The starting design was a 113-residue nanobody that sat against a largely helical, acidic face of its target, an SMI1/KNR4 family protein, using all three CDR loops and part of its framework.

Target sequence: MYDPAALEALVAPPSREVPPVDWQQLEERLEFALPLDYKWLVERYGPGSFGDFFRVFQPACQRQGIDLEYQHERTSWALEYLVERGHSLPRMPSELLAFGRSDNGDVAYWITSSSDDPNNWKVAVGEARGPLWEEFDGGVVEWLTAVLSRSYRVAIFPKDFPRRHPAFHPYDL

Starting nanobody: DVQLVESGGGLVQPGGSLRLSCAASESTFEFHAKAWYRQGPGEQRELVAVIFSDGEANYADSVKGRFTISRDNAKNMVYLLMSNLRPEDTAVYYCNRNRDGPWGQGTQVTVSS

Modelled complex:
Amino acid sequence: MYDPAALEALVAPPSREVPPVDWQQLEERLEFALPLDYKWLVERYGPGSFGDFFRVFQPACQRQGIDLEYQHERTSWALEYLVERGHSLPRMPSELLAFGRSDNGDVAYWITSSSDDPNNWKVAVGEARGPLWEEFDGGVVEWLTAVLSRSYRVAIFPKDFPRRHPAFHPYDL
Amino acid sequence: DVQLVESGGGLVQPGGSLRLSCAASESTFEFHAKAWYRQGPGEQRELVAVIFSDGEANYADSVKGRFTISRDNAKNMVYLLMSNLRPEDTAVYYCNRNRDGPWGQGTQVTVSS
């Protein structure tokens, strides 16, 4: 269960209106049902940067670097390539669905094998240029709230992230 | 049930060419990446090339400049054009969207003088 009010209190959402998403059509193309907390997050915040460091991927985004489908395809094949070269991963690439990226290139994923119900998917974070992985027992809004409030520290992320009073900086729609 | 059917393999001389085909039955074909893999005698299956839904392609270093992956979304087809073939390209070639399977029978390519 996620807490929208807690996140909004930490990081004010933008005043602009975020266009609605055709979630059914997107989910058919992805072949995944997506968690309700992610759908809320997308519709409430839209494209932008949390704490000038972390970006949540967006459906139908002109910015390829944060487009959900584009990044899912690319990150899945990057993981397949790592397996091909003998790297050990904590999960098979097919068990991971990327939802965001840090400025350093670290990727956050849902662990789609962790539950048949997307609302119960756990989170994993993989280091951009190293072997480190972390798992978090909660969804994307819970994870983001915990990170931004400093109640959970992602060891992969810089020690000074988040700064006191993190903000959301929206990108153009 | 999704099936991927590989064809176009055969026996060819070194320096020769072959075109492999992969027919897919899935309705979501155009939205997903497709890849060619190969497995040589006594070897593990290895990635050869991938083509993304938007047509961008990546290749294993061993085949860059010699192989071309392409797709026809209207026909649900993926192709691998292999040129300047070498004996080390001898393998069963498989088409798939990821390495989890299921795998088809593949198509045998044999490069031999």

All structures and binding effects here were predicted rather than measured, and may be mistaken. Residues are numbered sequentially along each chain, not by an antibody scheme.

CDR1 lay against the target's Arg29 and Glu31. CDR2 met the target helix bearing Glu73, Arg74 and Trp77, while CDR3 reached target Glu31, Glu80, Glu84 and Ser94. Each new design made substitutions in the best nanobody so far.

The first design combined Phe31→Glu and Asn98→Gly. The phenylalanine had rested against target Arg29, and the asparagine had grazed target Glu80. Predicted affinity fell. The new glutamate still lay against that arginine, but binder Arg99 lost its salt bridge to target Glu84. An extra negative charge may have been unwelcome on so acidic a surface.

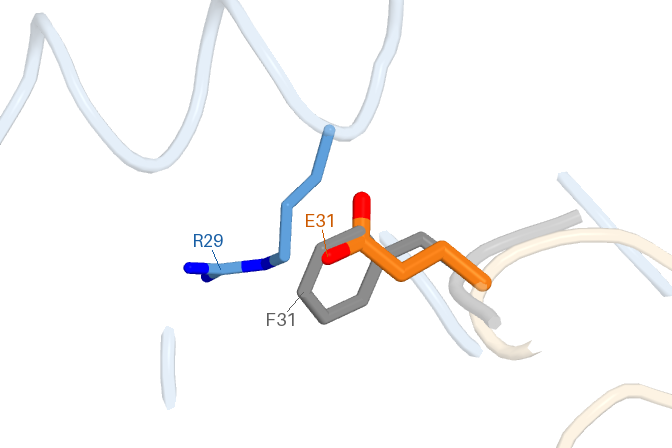
Phe31→Glu beside target Arg29, with the old side chain in gray, the new one in orange and target residues in blue. The close-ups each come from a single predicted structure, whose polar contacts are dashed; some don't hold up in repeat predictions, and the text doesn't count them.

Glu30→Arg and Lys34→Met changed two CDR1 residues with no lasting hold on the target. Predicted binding was essentially unchanged, and the starting design stayed. Neither new side chain engaged the target, which probably explains why altering their charges mattered little.

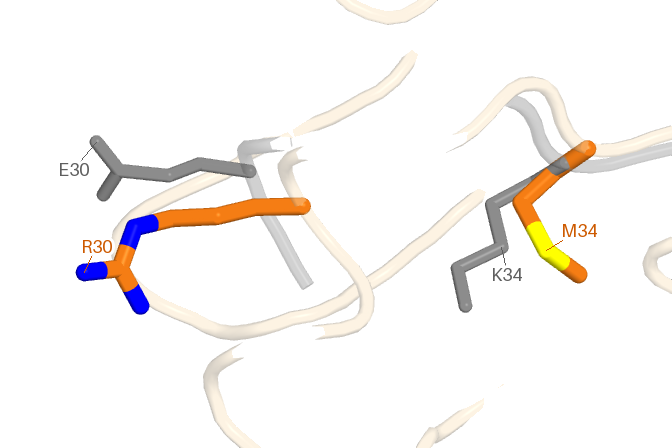
Glu30→Arg and Lys34→Met, with no target residue near enough to show.

Next came Ala35→Gly, Ser53→Tyr and Glu56→Asp. The alanine had no stable contact, the serine hydrogen-bonded to target Glu73 through both backbone and side chain, and the glutamate paired with target Arg74. This design was far inferior by the score and could not be placed reliably on the target. A bulky ring in the serine's place or a shorter acid could each have upset CDR2's polar contacts.

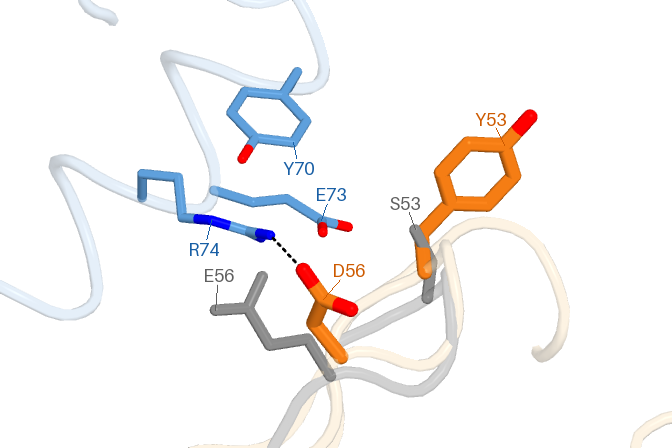
Ser53→Tyr and Glu56→Asp near target Tyr70, Glu73 and Arg74.

Phe31→Met, Phe52→Pro and Asp54→Ala replaced, respectively, the ring on target Arg29, the ring across target Glu73, Arg74 and Trp77, and a salt bridge to target Arg74. Predicted affinity fell steeply, leaving no trustworthy binding geometry. Losing both aromatic packing and a charge pair from CDR2 was a plausible cause.

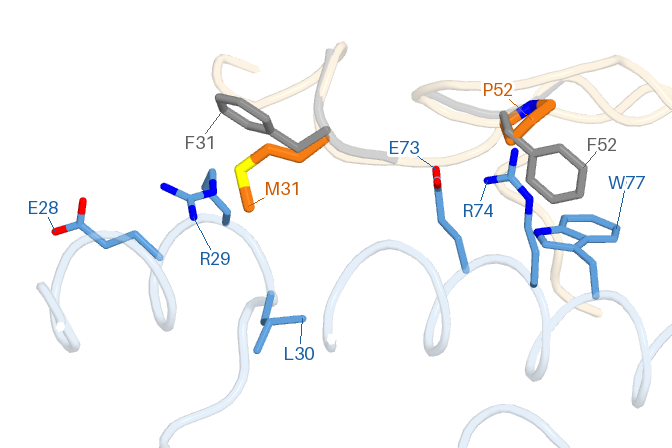
Phe52→Pro and Phe31→Met overlaid on the earlier pose, near target Arg29, Glu73, Arg74 and Trp77.

Another design carried Ala33→Asp, Val50→Leu and Arg99→Phe. The alanine's backbone had bonded to target Glu73, the valine had touched target Trp77, and the arginine had formed salt bridges with target Glu80 and Glu84. By the model, it was much less likely to bind, and its position was uncertain. Adding an acid while removing a base probably worked against the target's glutamates.

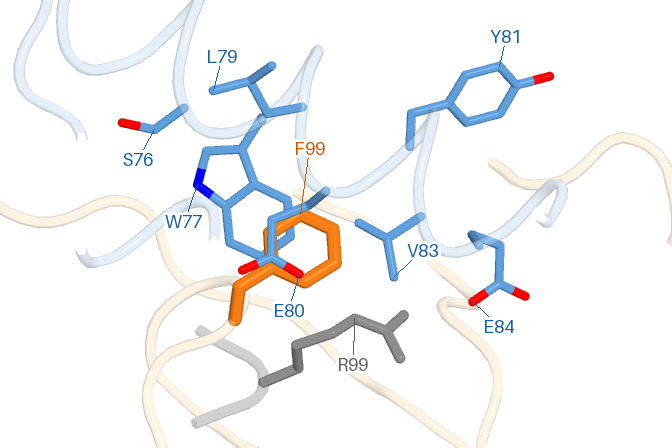
Arg99→Phe overlaid on the earlier pose, near target Trp77, Glu80 and Glu84.

Phe31→Tyr and Phe52→Trp enlarged two rings, the first lying on target Arg29 and the second on target Glu73, Arg74 and Trp77. Predicted binding was greatly reduced. No dependable arrangement emerged, so contacts could not explain the loss, although tryptophan may have been too large for its place against the helix.

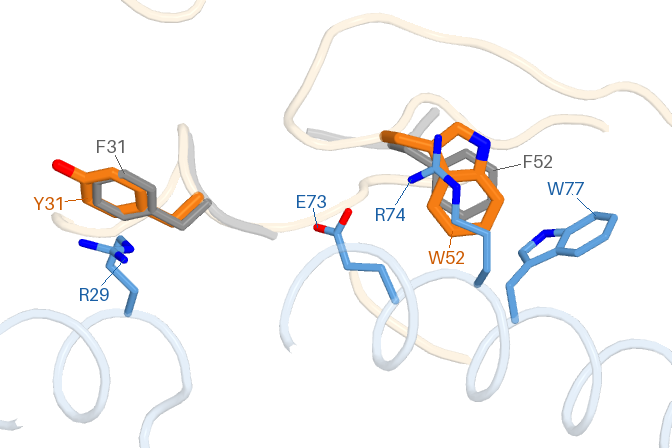
Phe52→Trp and Phe31→Tyr with target Arg29, Glu73, Arg74 and Trp77.

Lys34→Met was then paired with Gly101→Ala, at two positions lacking any persistent target contact. Predicted affinity held about level, and neither substitution was kept. The methionine and alanine also found no partner, so the interface probably felt little difference.

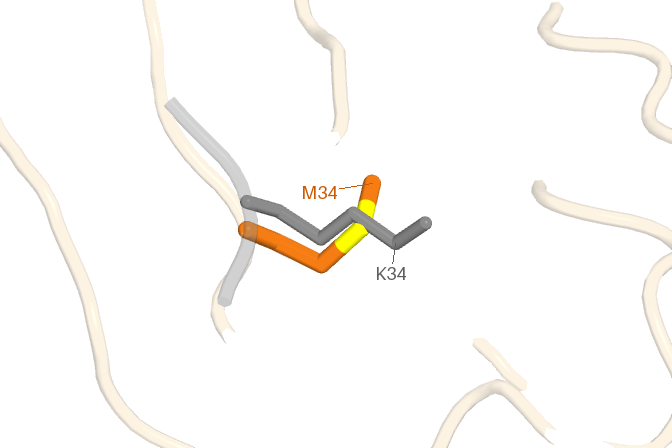
Lys34→Met, with no target residue within drawing distance.

His32→Glu and Arg99→Tyr followed. The histidine had bonded to the backbone of target Arg29 and leaned on target Glu31, while the arginine had paired with target Glu80 and Glu84. The score ranked this design far inferior, and it had no convincing placement. Both substitutions shifted the binder toward negative charge beside target acids, a likely source of trouble.

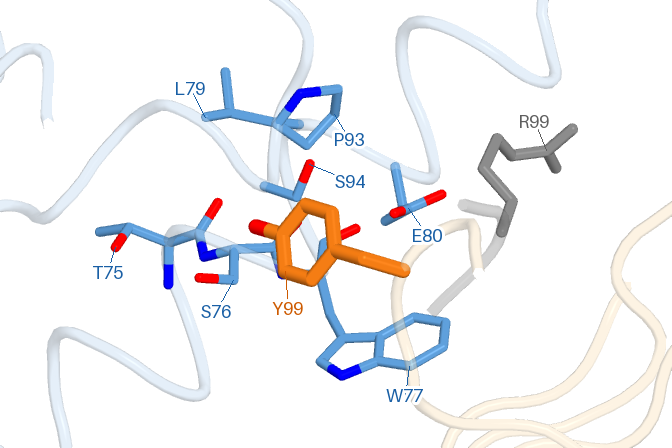
Arg99→Tyr overlaid on the earlier pose, near target Trp77, Glu80 and Ser94.

Ser53→His, Asp54→Gly and Asp100→Pro altered the polar partners of target Glu73, Arg74 and Ser94, respectively. Binding became much less likely, by the model, and the complex was poorly defined. The loss of several short polar side chains may have been responsible, but none could be singled out.

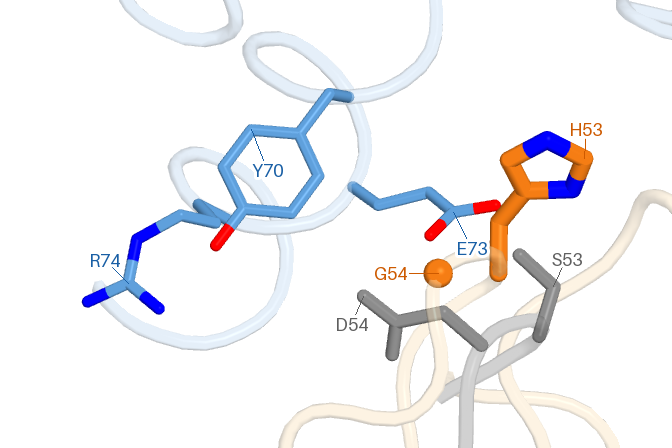
Ser53→His and Asp54→Gly near target Tyr70, Glu73 and Arg74.

Phe52→Glu and Ser53→Leu exchanged the ring covering target Glu73, Arg74 and Trp77 and the hydroxyl bonded to target Glu73. Predicted affinity dropped sharply, with no reliable fit to inspect. Glutamate was presumably a poor replacement for a flat, nonpolar surface, and a leucine side chain cannot form hydrogen bonds.

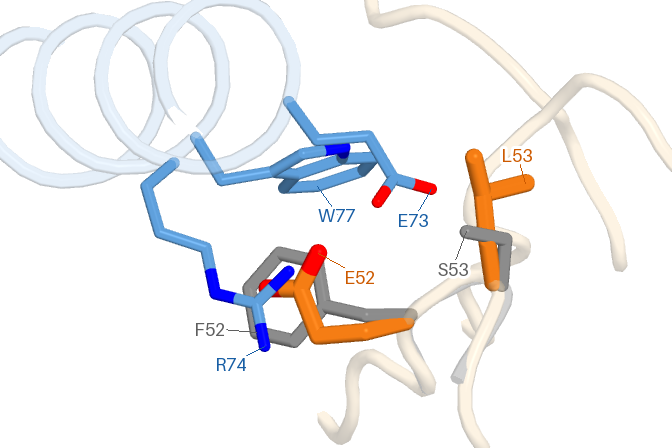
Phe52→Glu and Ser53→Leu overlaid on the earlier pose, with target Glu73, Arg74 and Trp77.

Phe31→Tyr and Asn98→Gly revisited the ring on target Arg29 and the light contact with target Glu80. Predicted binding improved, making this the best design so far. The tyrosine kept the packing, and the glycine brushed target Trp77 and Glu80. The first design had differed only in having glutamate at binder position 31, so tyrosine was the preferred of the two, perhaps because a neutral ring can lie along arginine without repelling nearby acids. The gain over the start could have come from either substitution.

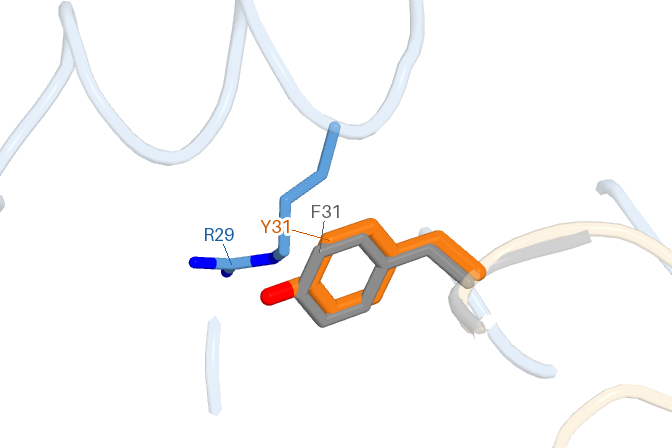
Phe31→Tyr beside target Arg29.

On that background came Tyr31→Phe, Arg97→Lys and Arg99→Gly. The tyrosine had lain on target Arg29, binder Arg97 had paired with target Glu31, and binder Arg99 had held target Glu80 through its backbone and target Glu84 through its charge. Predicted affinity fell a long way. Phenylalanine and lysine preserved their predecessors' contacts, but the glycine only skimmed target Trp77 and Glu80, making the loss of binder Arg99 the likeliest cause.

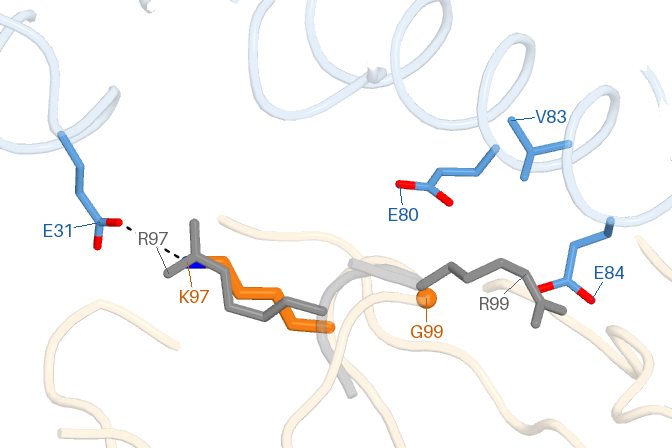
Arg99→Gly and Arg97→Lys with target Glu31, Glu80 and Glu84.

Tyr31→Phe was also tried with Ala33→Gly and Gly101→Phe. The tyrosine had touched target Arg29, the alanine had pressed against target Glu73 and Trp77, and the glycine had no regular partner. This design was superior by the score and became the best design so far, with binder Gly98 carried along. Binder Gly33 kept the backbone bond to target Glu73, and the new Phe101 settled against target Ser94. In the framework, Tyr37 gained a hydrogen bond to target Glu80, and Leu47 traded target Trp77 for Tyr81. Added packing, a small shift allowed by glycine, or both may have helped.

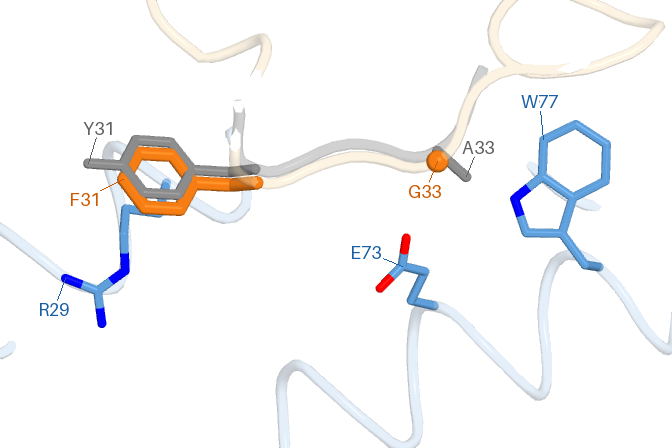
Ala33→Gly and Tyr31→Phe with target Arg29, Glu73 and Trp77.

From there, Val50→Leu and Arg99→Pro changed a contact with target Trp77 and the salt bridges to target Glu80 and Glu84. Predicted binding was reduced. Leucine still met the tryptophan, and proline rested on target Glu80, but the recently gained contacts of binder Tyr37, Leu47 and Phe101 disappeared. Proline has neither a charge nor a backbone NH, which probably made it a weak substitute for arginine.

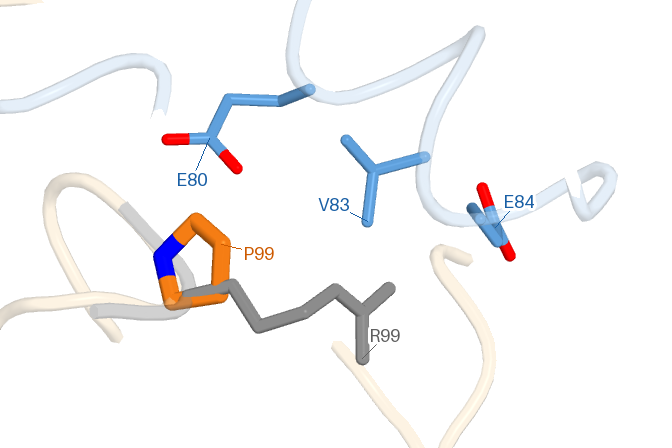
Arg99→Pro near target Glu80, Val83 and Glu84.

Gly33→Ala, Gly98→His and Phe101→Gly acted on residues that had, respectively, bonded to target Glu73, grazed target Trp77 and Glu80, and covered target Ser94. The result was less likely to bind, by the model. Alanine regained its packing, but binder positions 98 and 101 made no lasting contact, and binder Asp100 lost its bond to the backbone of target Ser94. A looser hold around that serine may have contributed.

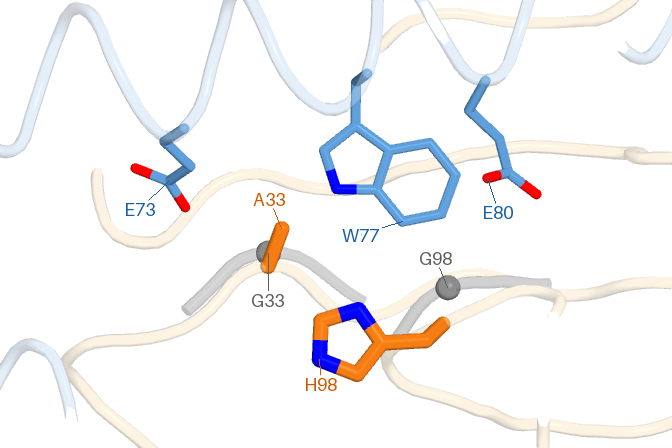
Gly33→Ala and Gly98→His with target Glu73, Trp77 and Glu80.

Ser53→Lys and Asp54→Tyr replaced the residues bonded to target Glu73 and Arg74. Predicted affinity fell heavily, even though the lysine formed salt bridges with target Asp67 and Glu69 and the tyrosine lay against target Gln64 and Tyr70. The original bonds were gone, as were more distant ones from binder Thr28 and Asp100. The new contacts apparently could not compensate for those they displaced.

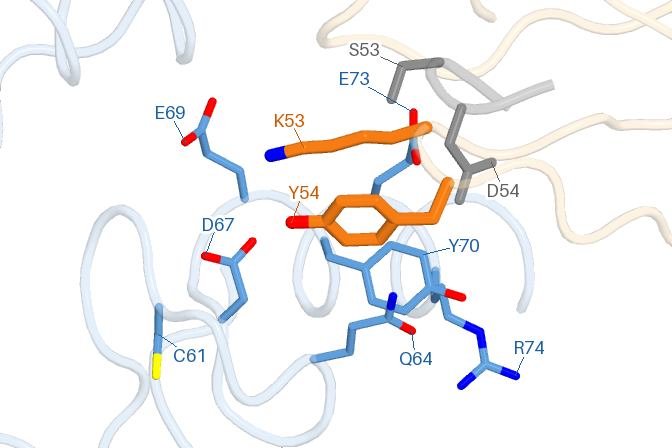
Asp54→Tyr and Ser53→Lys among target Gln64, Asp67, Glu69, Tyr70, Glu73 and Arg74.

Val50→Ser, Phe52→Asn and Arg99→Gly changed two nonpolar neighbors of target Trp77 and the partner of target Glu80 and Glu84. Predicted binding was severely reduced, and no credible complex formed. Giving up hydrophobic packing and salt bridges together probably left too little to anchor the nanobody.

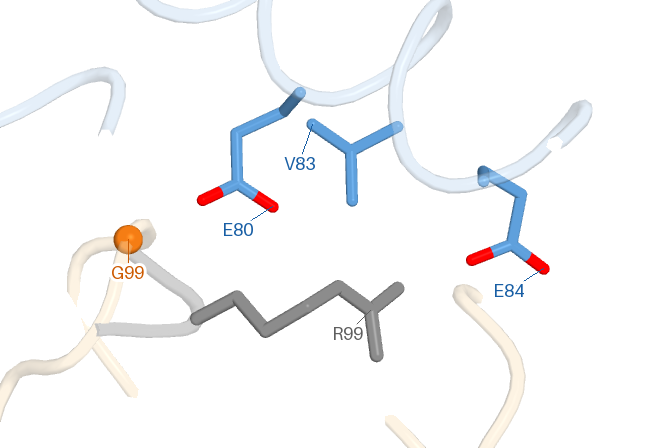
Arg99→Gly overlaid on the earlier pose, near target Glu80, Val83 and Glu84.

The best design overall differed from the start by Ala33→Gly, Asn98→Gly and Gly101→Phe, with binder position 31 back at phenylalanine. It was superior to the start by the score, and its interface was predicted with confidence.

Final nanobody: DVQLVESGGGLVQPGGSLRLSCAASESTFEFHGKAWYRQGPGEQRELVAVIFSDGEANYADSVKGRFTISRDNAKNMVYLLMSNLRPEDTAVYYCNRGRDFPWGQGTQVTVSS

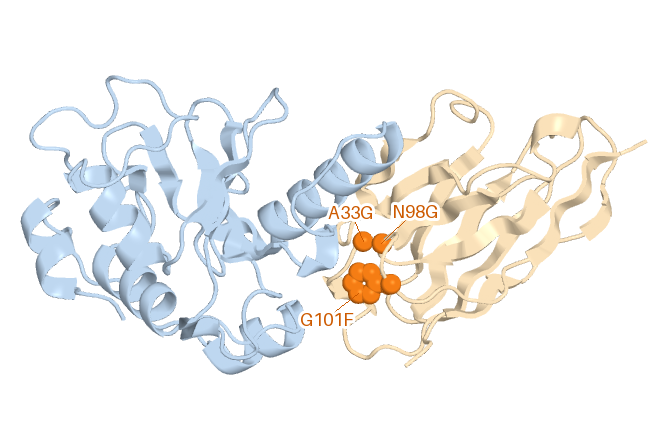
The whole final complex, with the target in pale blue, the binder in pale orange and side chains that differ from the start as orange spheres.

The predictions favored a binder that answered the target's charges and covered its exposed tryptophan. In CDR3, that meant Arg97 facing target Glu31 and Arg99 facing target Glu80 and Glu84. In CDR2, it meant nonpolar Val50 and Phe52 on target Trp77, a small hydrogen-bonding Ser53 at target Glu73, and acidic Asp54 and Glu56 at target Arg74. The better designs also had an aromatic ring at binder position 31 and glycine at 98, and the best added glycine at 33 and phenylalanine at 101, although these gains were never separated. With the caution that substitutions always came in groups, the predictions argued against replacing binder Phe52 or Arg99, enlarging binder Ser53, or adding acids at binder positions 31 to 33.